Mutations in a minibinder against sturgeon and paddlefish Protein S100-G-like

The binder covers a largely helical surface of Protein S100-G-like from Acipenseroidei, made up of the target's C-terminal helix, part of an earlier helix and the adjoining loops. The 83-residue minibinder lays its first helix along this surface, with a loop and its second helix alongside. All structures and binding effects described here are computed predictions, not measurements.

Target sequence: MSGLQPLEKNLLEIIALFNRYAKKEGHTKTLSKREASELISKELPNFMGKCDPKNVPDLDGDGEMTFEEFTVMILTVANAFNEMINSY

Starting binder sequence: NNSSEEEEKELKVRILKLLKYYYQFAKAFYDPLLENFKKMLIANGISEEEAERIVAKNKRAHKKRMAKLKEFIEKLAAEIESQ

Computed backbone of the complex, before any changes:
């Protein structure tokens, strides 16, 4: 019997997904704009369509997305779809 | 105490950064999300006219929410600078 509830499994899958696409150089794990656009295009095609790397937001100008910023993206997508579904 | 004040300001700066990132994501991604939602509506039998009405409603609501969020971000940034 699994000790994890469905939401806990979903969160671990989100974490694993990020790490699968992120660069592993030294001790830093982040997504480049290219890796982020690839993740979006492959994992969210029905929500987002194909994502061009230049359209990935980059607040700090360093071309990298941390896990924290990735979670903000996930929240943004989820919130937008929830609002759209509830307006339908 | 100086340590407590510095921790509070540091937290506000981190919150501001996350709000700015949320704003940028929401602004950049909303249009493609909405277009694909429209396609899903049509694929499920919603007329194109009704789908366009739903899209227009959501665009207007989104624009209003983004304007309020931008105003809040600007207010928080000014508050931090006054500290």
């Amino acid at each position: 019997m699994s000790g994890l509830q469905p939401l806990e499994k979903n969160l671990l899958e989100i974490i694993a997904l990020f790490n699968r696409y992120a660069k592993k150089e030294g001790h830093t794990k982040t997504l480049s704009k290219r890796e982020a656009s690839e993740l979006i295009s492959k994992e969210l095609p029905n929500f987002m369509g194909k994502c061009d790397p230049k359209n990935v937001p980059d607040l700090d100008g360093d071309g990298e997305m941390t896990f924290e910023e990735f979670t903000v993206m996930i929240l943004t997508v989820a919130n937008a779809f929830n609002e759209m579904i509830n307006s339908y | 105490n100086n340590s407590s004040e510095e921790e509070e300001k540091e937290l506000k700066v981190r919150i501001l950064k996350l709000l700015k990132y949320y704003y940028q994501f929401a602004k950049a991604f909303y249009d493609p999300l909405l277009e694909n939602f429209k396609k899903m509506l049509i694929a499920n039998g919603i007329s194109e006219e009704e789908a366009e009405r739903i899209v227009a409603k959501n665009k207007r609501a989104h624009k209003k929410r983004m304007a309020k969020l931008k105003e809040f971000i600007e207010k928080l940034a000014a508050e931090i600078e006054s500290q």

Each step mutates the current lead, initially the starting design, and is compared with it. All mutations are in the binder.

Step 1. F37M, in the first helix, underperforms in silico and is discarded. The binder's Phe37 rests against Phe81, Met84 and Ile85 of the target, whereas the methionine variant yields no reliable model of the complex. A broad, rigid ring may fill this hydrophobic patch better than a flexible chain.

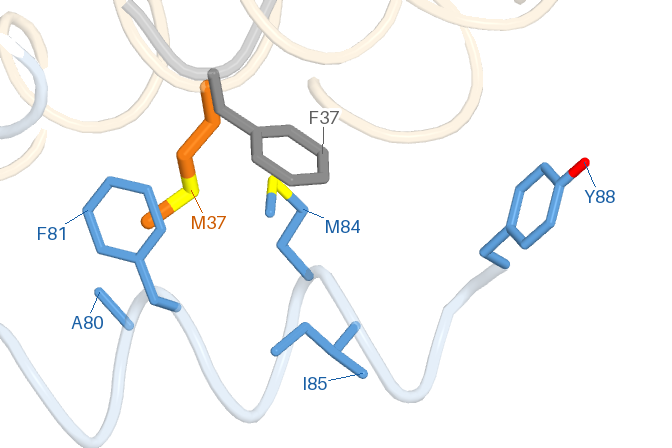
F37M beside target Phe81, Met84 and Ile85, with the old side chain in gray, the new one in orange and target residues in blue. Each close-up shows one of several predicted models, with close polar atoms joined by dashes; some don't hold up in repeat predictions, and the text doesn't count them.

Step 2. R14K, early in the first helix, leaves predicted binding about the same and is not adopted. Arginine forms a salt bridge with the target's Glu68, while lysine keeps the charge but makes no persistent contact. The bridge therefore appears to contribute little.

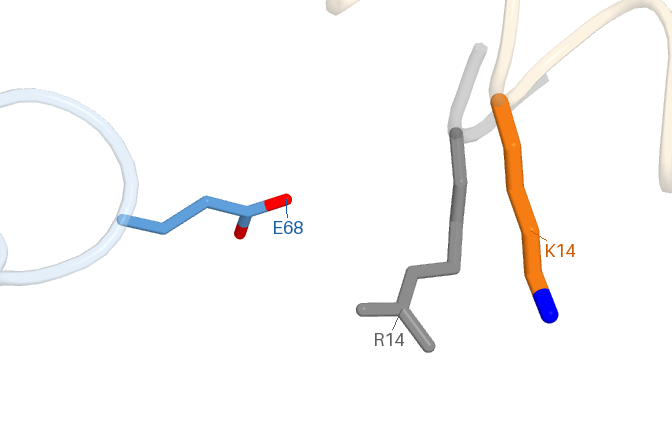
R14K beside target Glu68.

Step 3. F25W, A26S and N36D in the first helix, with N58Q in the second, give a variant predicted to bind far more weakly, which is dropped. In the lead, Phe25 lies against target Pro57, Met65, Met73 and Thr76, and Ala26 grazes Thr76. The binder's Asn36 hydrogen-bonds to the backbone of target Phe47, and its Asn58 to target Ser87. The variant cannot be placed with confidence. Crowding by tryptophan or the new negative charge could be responsible, but no mutation is isolated.

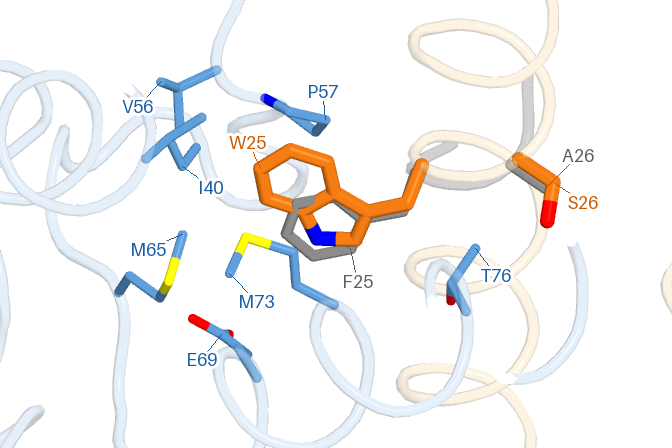
F25W and A26S near target Pro57, Met65, Met73 and Thr76.

Step 4. F25K with N58I underperforms by a wide margin in silico and is rejected. No dependable binding mode emerges. Lysine brings a charge to the mostly nonpolar site around the target's Met65 and Met73, and isoleucine cannot hydrogen-bond to its Ser87 as asparagine does. Either change could matter.

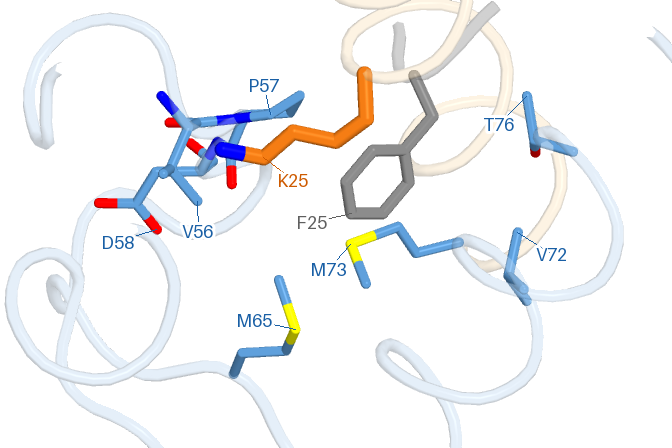
F25K, laid onto the earlier design's pose, near target Pro57, Met65, Met73 and Thr76.

Step 5. With F29E, in the first helix, the binder is predicted to bind more weakly, and the lead stands. Phe29 sits among the target's Ile40, Met48, Pro57 and Met73, and the glutamate variant has no convincing pose. Stripping water from a carboxylate to bury it in this hydrophobic pocket is probably costly.

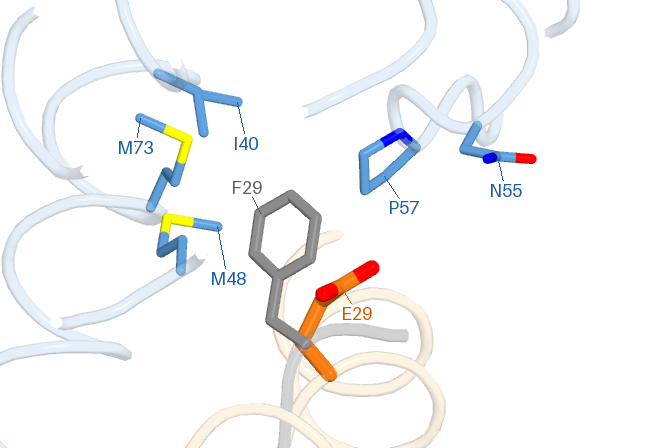
F29E among target Ile40, Met48, Pro57 and Met73.

Step 6. L33I, one helical turn further on, performs on a par with the lead in silico and is not kept. Leucine touches target Phe47, Met48, Val77 and Phe81. Isoleucine retains the latter two and exchanges the others for Ala80, while the binder's Asn36 loses its backbone hydrogen bond, among other small shifts. The site seems to tolerate some reshaping of a hydrophobic side chain.

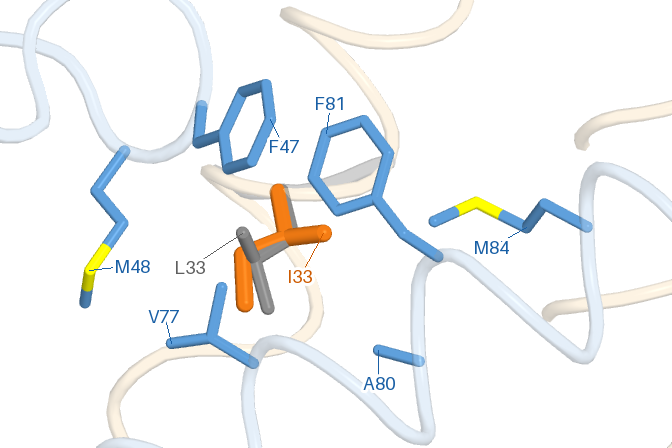
L33I near target Phe47, Met48, Val77, Ala80 and Phe81.

Step 7. F25V with L33M outperforms the starting design in silico and becomes the current lead. Valine keeps target Pro57, Met73 and Thr76 but no longer reaches Met65, and methionine settles against target Val77, Ala80 and Phe81. The binder's Lys17 gains target Leu59 and its Phe29 gains Cys51, although its Asn36 loses the backbone hydrogen bond. Less bulk at 25 and more flexibility at 33 may seat the helix better, but their contributions cannot be separated.

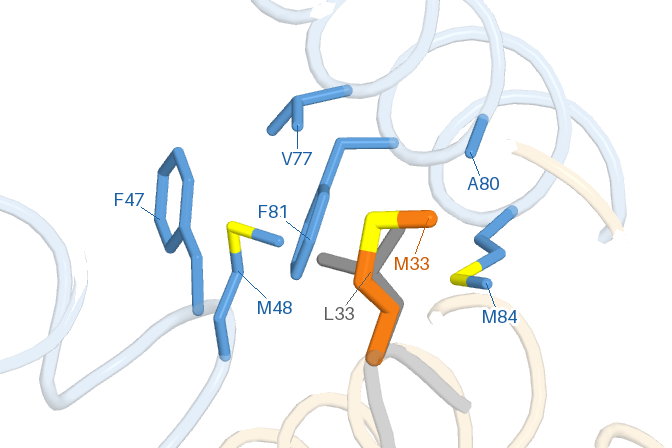
L33M near target Val77, Ala80 and Phe81.

Step 8. Y22A, in the first helix, is predicted to tighten binding and is carried forward. Tyrosine presses on the target's Val72 and Thr76, which alanine only brushes, and the binder's Met33 now reaches target Met48. The ring may have been holding the helix slightly away from the surface.

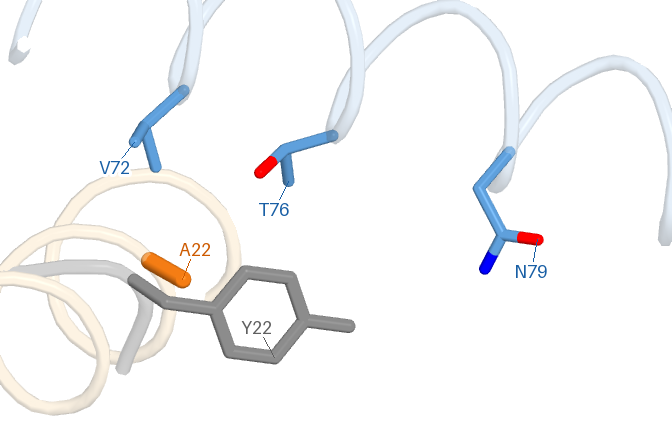
Y22A opposite target Val72 and Thr76.

Step 9. Combining V25A, Y30V, M33L and F37Y along the first helix weakens predicted binding sharply, so none is retained. The original side chains cover a nonpolar strip of the target that includes Met73, Val77, Phe81, Met84 and Ile85, and the variant has no trustworthy pose. Shrinking positions 25 and 30 could leave gaps, and the hydroxyl at 37 could lack a partner, but the cause is unresolved.

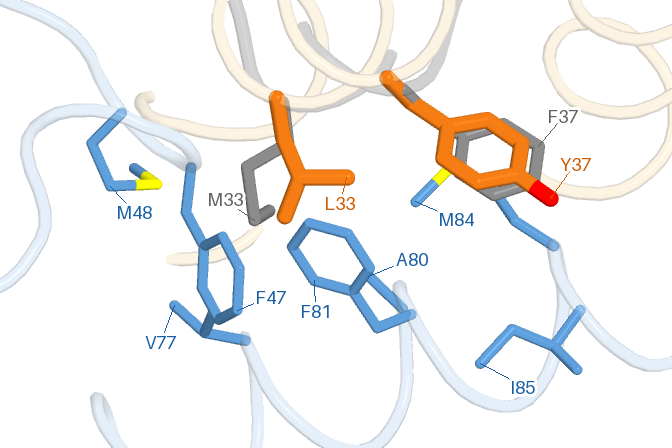
M33L and F37Y near target Val77, Phe81, Met84 and Ile85.

Step 10. P32V with M33V, both in the first helix, strongly underperforms in silico and is set aside. Pro32 only skims target Phe47 and Met48, and its replacement lies against Met48. Val33 touches target Phe81 and Met84 but gives up Met48, Val77 and Ala80. Valine may be too short here, though removing the proline could also alter the shape of the helix.

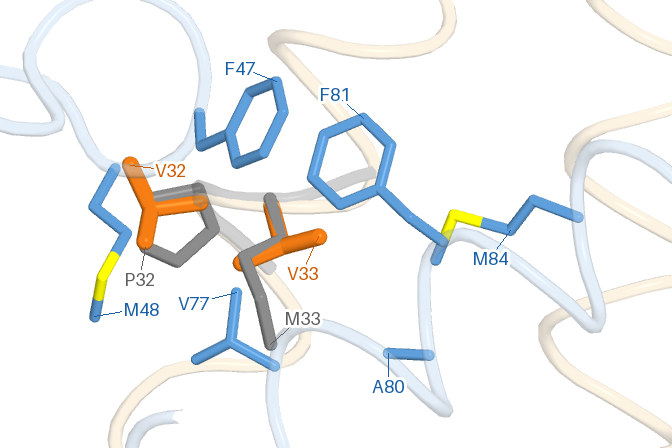
M33V and P32V near target Met48, Val77, Phe81 and Met84.

Step 11. The Q24L variant, mutated in the first helix, is predicted to bind more tightly and takes over as the current lead. Glutamine contacts Pro57 and Leu59 in a target loop, and leucine contacts only Leu59. A nonpolar partner for that leucine, or better helix stability, may outweigh the lost contact.

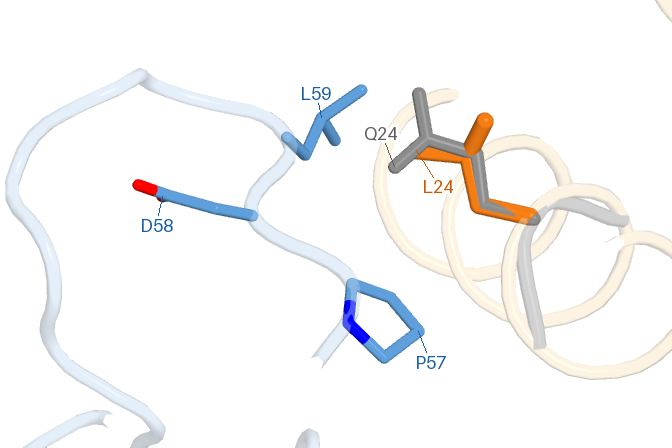
Q24L beside target Pro57 and Leu59.

Step 12. R14H and A26H in the first helix, with N58M and R65K in the second, outperform the current lead in silico, and all are carried forward. His14 replaces the salt bridge to target Glu68 with a hydrogen bond, and His26 leans on target Thr76, which alanine hardly reaches. Met58 gives up the hydrogen bond to target Ser87 but spans Met84 and Tyr88, while Lys65 turns a packing contact with target Glu83 into a salt bridge. Nearby, target Pro57 exchanges the binder's Val25 for its Ala28. Fuller packing and the new charge pair are plausible gains, but no single mutation can be credited.

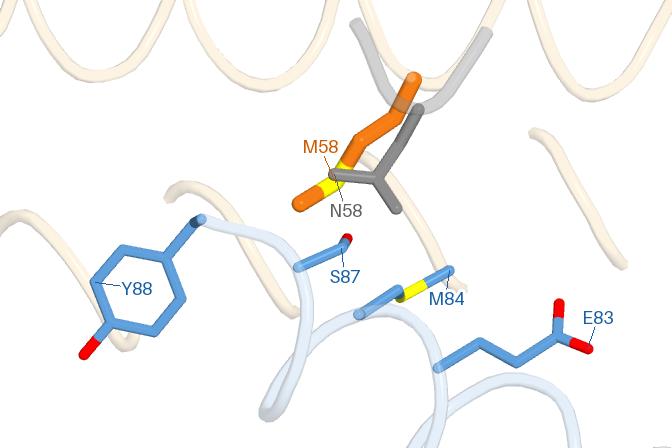
N58M near target Met84, Ser87 and Tyr88.

Step 13. K17M, K20Q and N36D in the first helix, with I46Y in the loop, are predicted to weaken binding greatly and are rejected. Met17 and Gln20 still touch target Leu59, but the salt bridge from Lys17 to target Asp60 disappears. The lead's Asn36 again hydrogen-bonds to the backbone of target Phe47, whereas aspartate, with no side-chain donor, touches only target Asn46. Tyr46 keeps isoleucine's contact with target Tyr88. Lost polar contacts and a more negative binder facing an acidic target may both contribute.

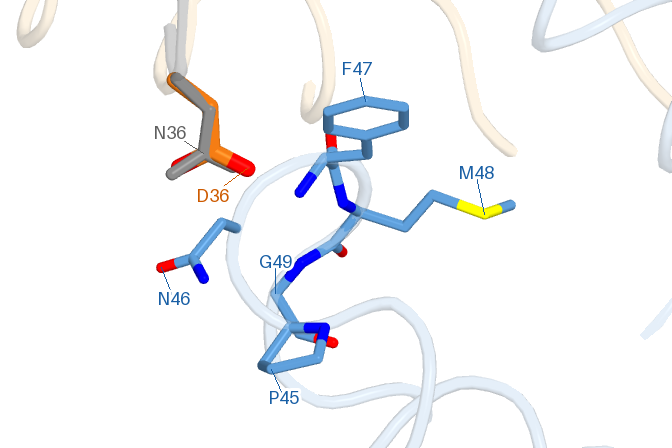
N36D beside target Asn46 and Phe47.

Step 14. A large drop in predicted binding follows Y30N with N36L, both in the first helix, and the lead is unchanged. Tyr30 covers target Met84, which asparagine scarcely meets. Leu36 keeps target Asn46 and Phe47 and adds Phe81, but its side chain cannot hydrogen-bond. The binder's Met33 trades its contact with Phe81 for a backbone hydrogen bond to Phe47. Uncovering Met84 or shifting the helix could explain the loss.

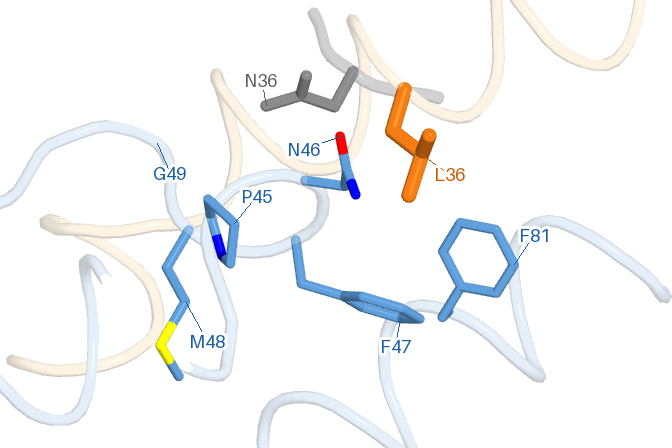
N36L near target Asn46, Phe47 and Phe81.

Step 15. A22Y, H26A, K27E and M33L, all in the first helix, markedly underperform in silico and are discarded. Tyr22 returns to target Thr76 as Ala26 withdraws from it, and Leu33 picks up target Phe47 and Met48 while leaving Ala80. Neither lysine nor glutamate at 27 holds a steady contact. Restoring bulk at 22 may hurt, as step 8 suggests, but the contacts alone do not explain so large a loss.

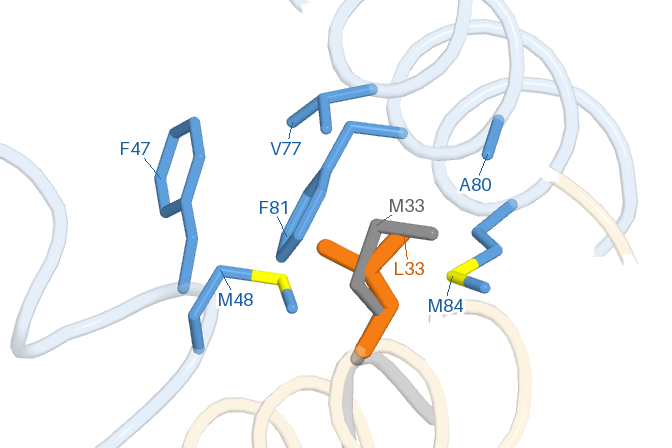
M33L near target Phe47, Met48, Val77 and Phe81.

Step 16. A22G makes no clear difference to predicted binding, and alanine stays. Both residues lie at the limit of contact with the target's Val72 and Thr76. This fits a position that benefits from being small and gains little from the methyl group itself.

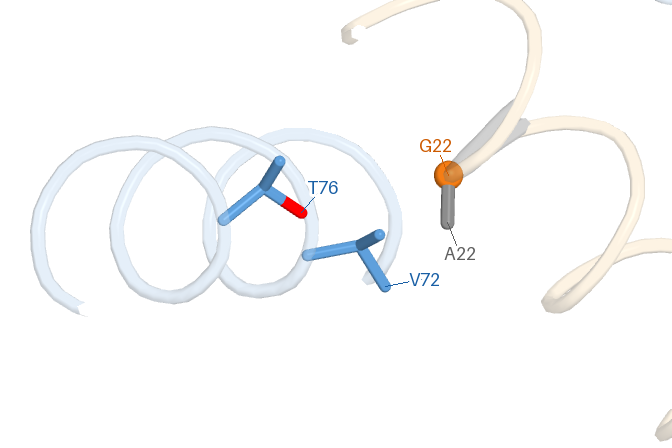
A22G opposite target Val72 and Thr76.

Step 17. F29R is predicted to bind much more weakly and is not taken forward. Phenylalanine nests among target Ile40, Met48, Cys51 and Pro57. Arginine keeps Met48 and Cys51 and hydrogen-bonds to the backbone of target Met48 and Lys50, but loses Ile40 and Pro57. The binder's Asn36 also releases target Phe47. The new hydrogen bonds apparently cannot make up for the lost hydrophobic filling.

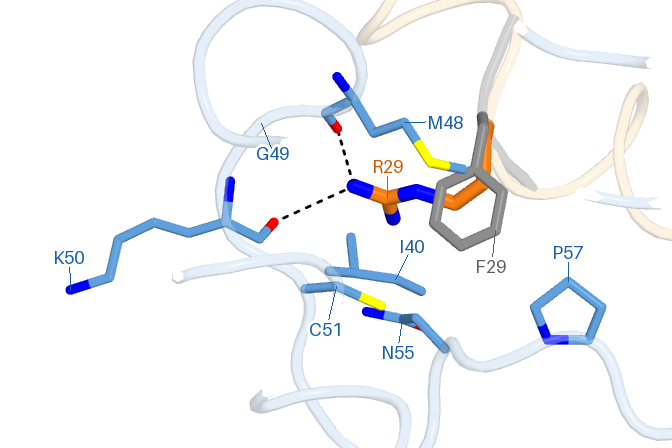
F29R near target Ile40, Met48, Lys50, Cys51 and Pro57.

Step 18. F29L underperforms the current lead in silico, so phenylalanine remains. Leucine holds target Met48 and Pro57 and adds Met73, but misses Ile40 and Cys51, and the binder's Asn36 loses its backbone hydrogen bond. Together with the glutamate and arginine variants, this suggests that the pocket prefers the size and shape of a ring as well as nonpolar character.

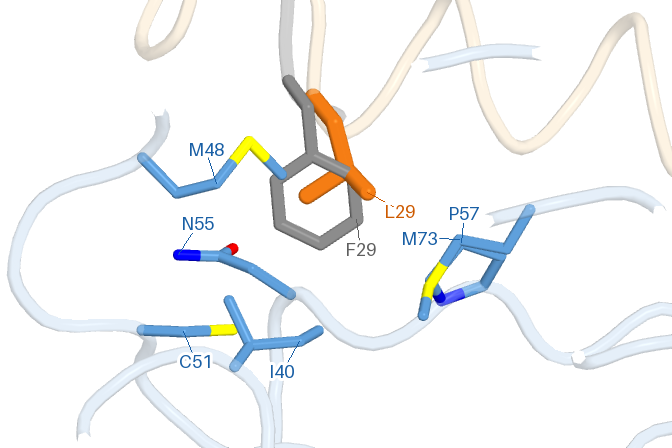
F29L among target Ile40, Met48, Cys51, Pro57 and Met73.

The best design is the product of step 12, carrying R14H, Y22A, Q24L, F25V, A26H, L33M, N58M and R65K. It far outperforms the starting design in silico, and its interface is modelled with confidence.

Final binder sequence: NNSSEEEEKELKVHILKLLKYAYLVHKAFYDPMLENFKKMLIANGISEEEAERIVAKMKRAHKKKMAKLKEFIEKLAAEIESQ

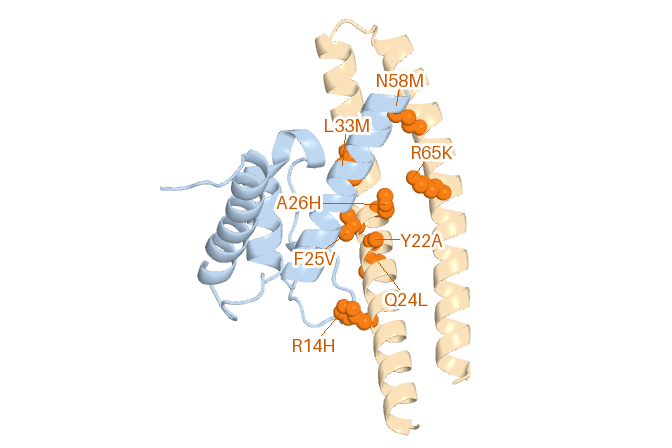
The final complex, with the target in pale blue, the binder in pale orange and side chains that differ from the start as orange spheres.

The predictions favor a continuous hydrophobic face on the binder's first helix. Single mutations support phenylalanine at 29, in the pocket formed by target Ile40, Met48, Cys51 and Pro57, and at 37, against target Phe81, Met84 and Ile85. They also support a small residue at 22, opposite target Val72 and Thr76, and leucine at 24, beside target Leu59.

Evidence from combined mutations is less direct. It points to valine at 25, histidine at 26, tyrosine at 30, a hydrophobic side chain such as methionine at 33, and methionine at 58 over target Met84 and Tyr88. Around this core, the best model pairs the binder's Lys17 with target Asp60, its Lys65 with Glu83 and its Asn36 with the Phe47 backbone, while the salt bridge at 14 appears dispensable.

The predictions disfavor a charged or smaller side chain at 29, methionine at 37 and a bulky ring at 22. More tentatively, they argue against lysine or tryptophan at 25, short side chains at 30 or 33, and replacing Asn36.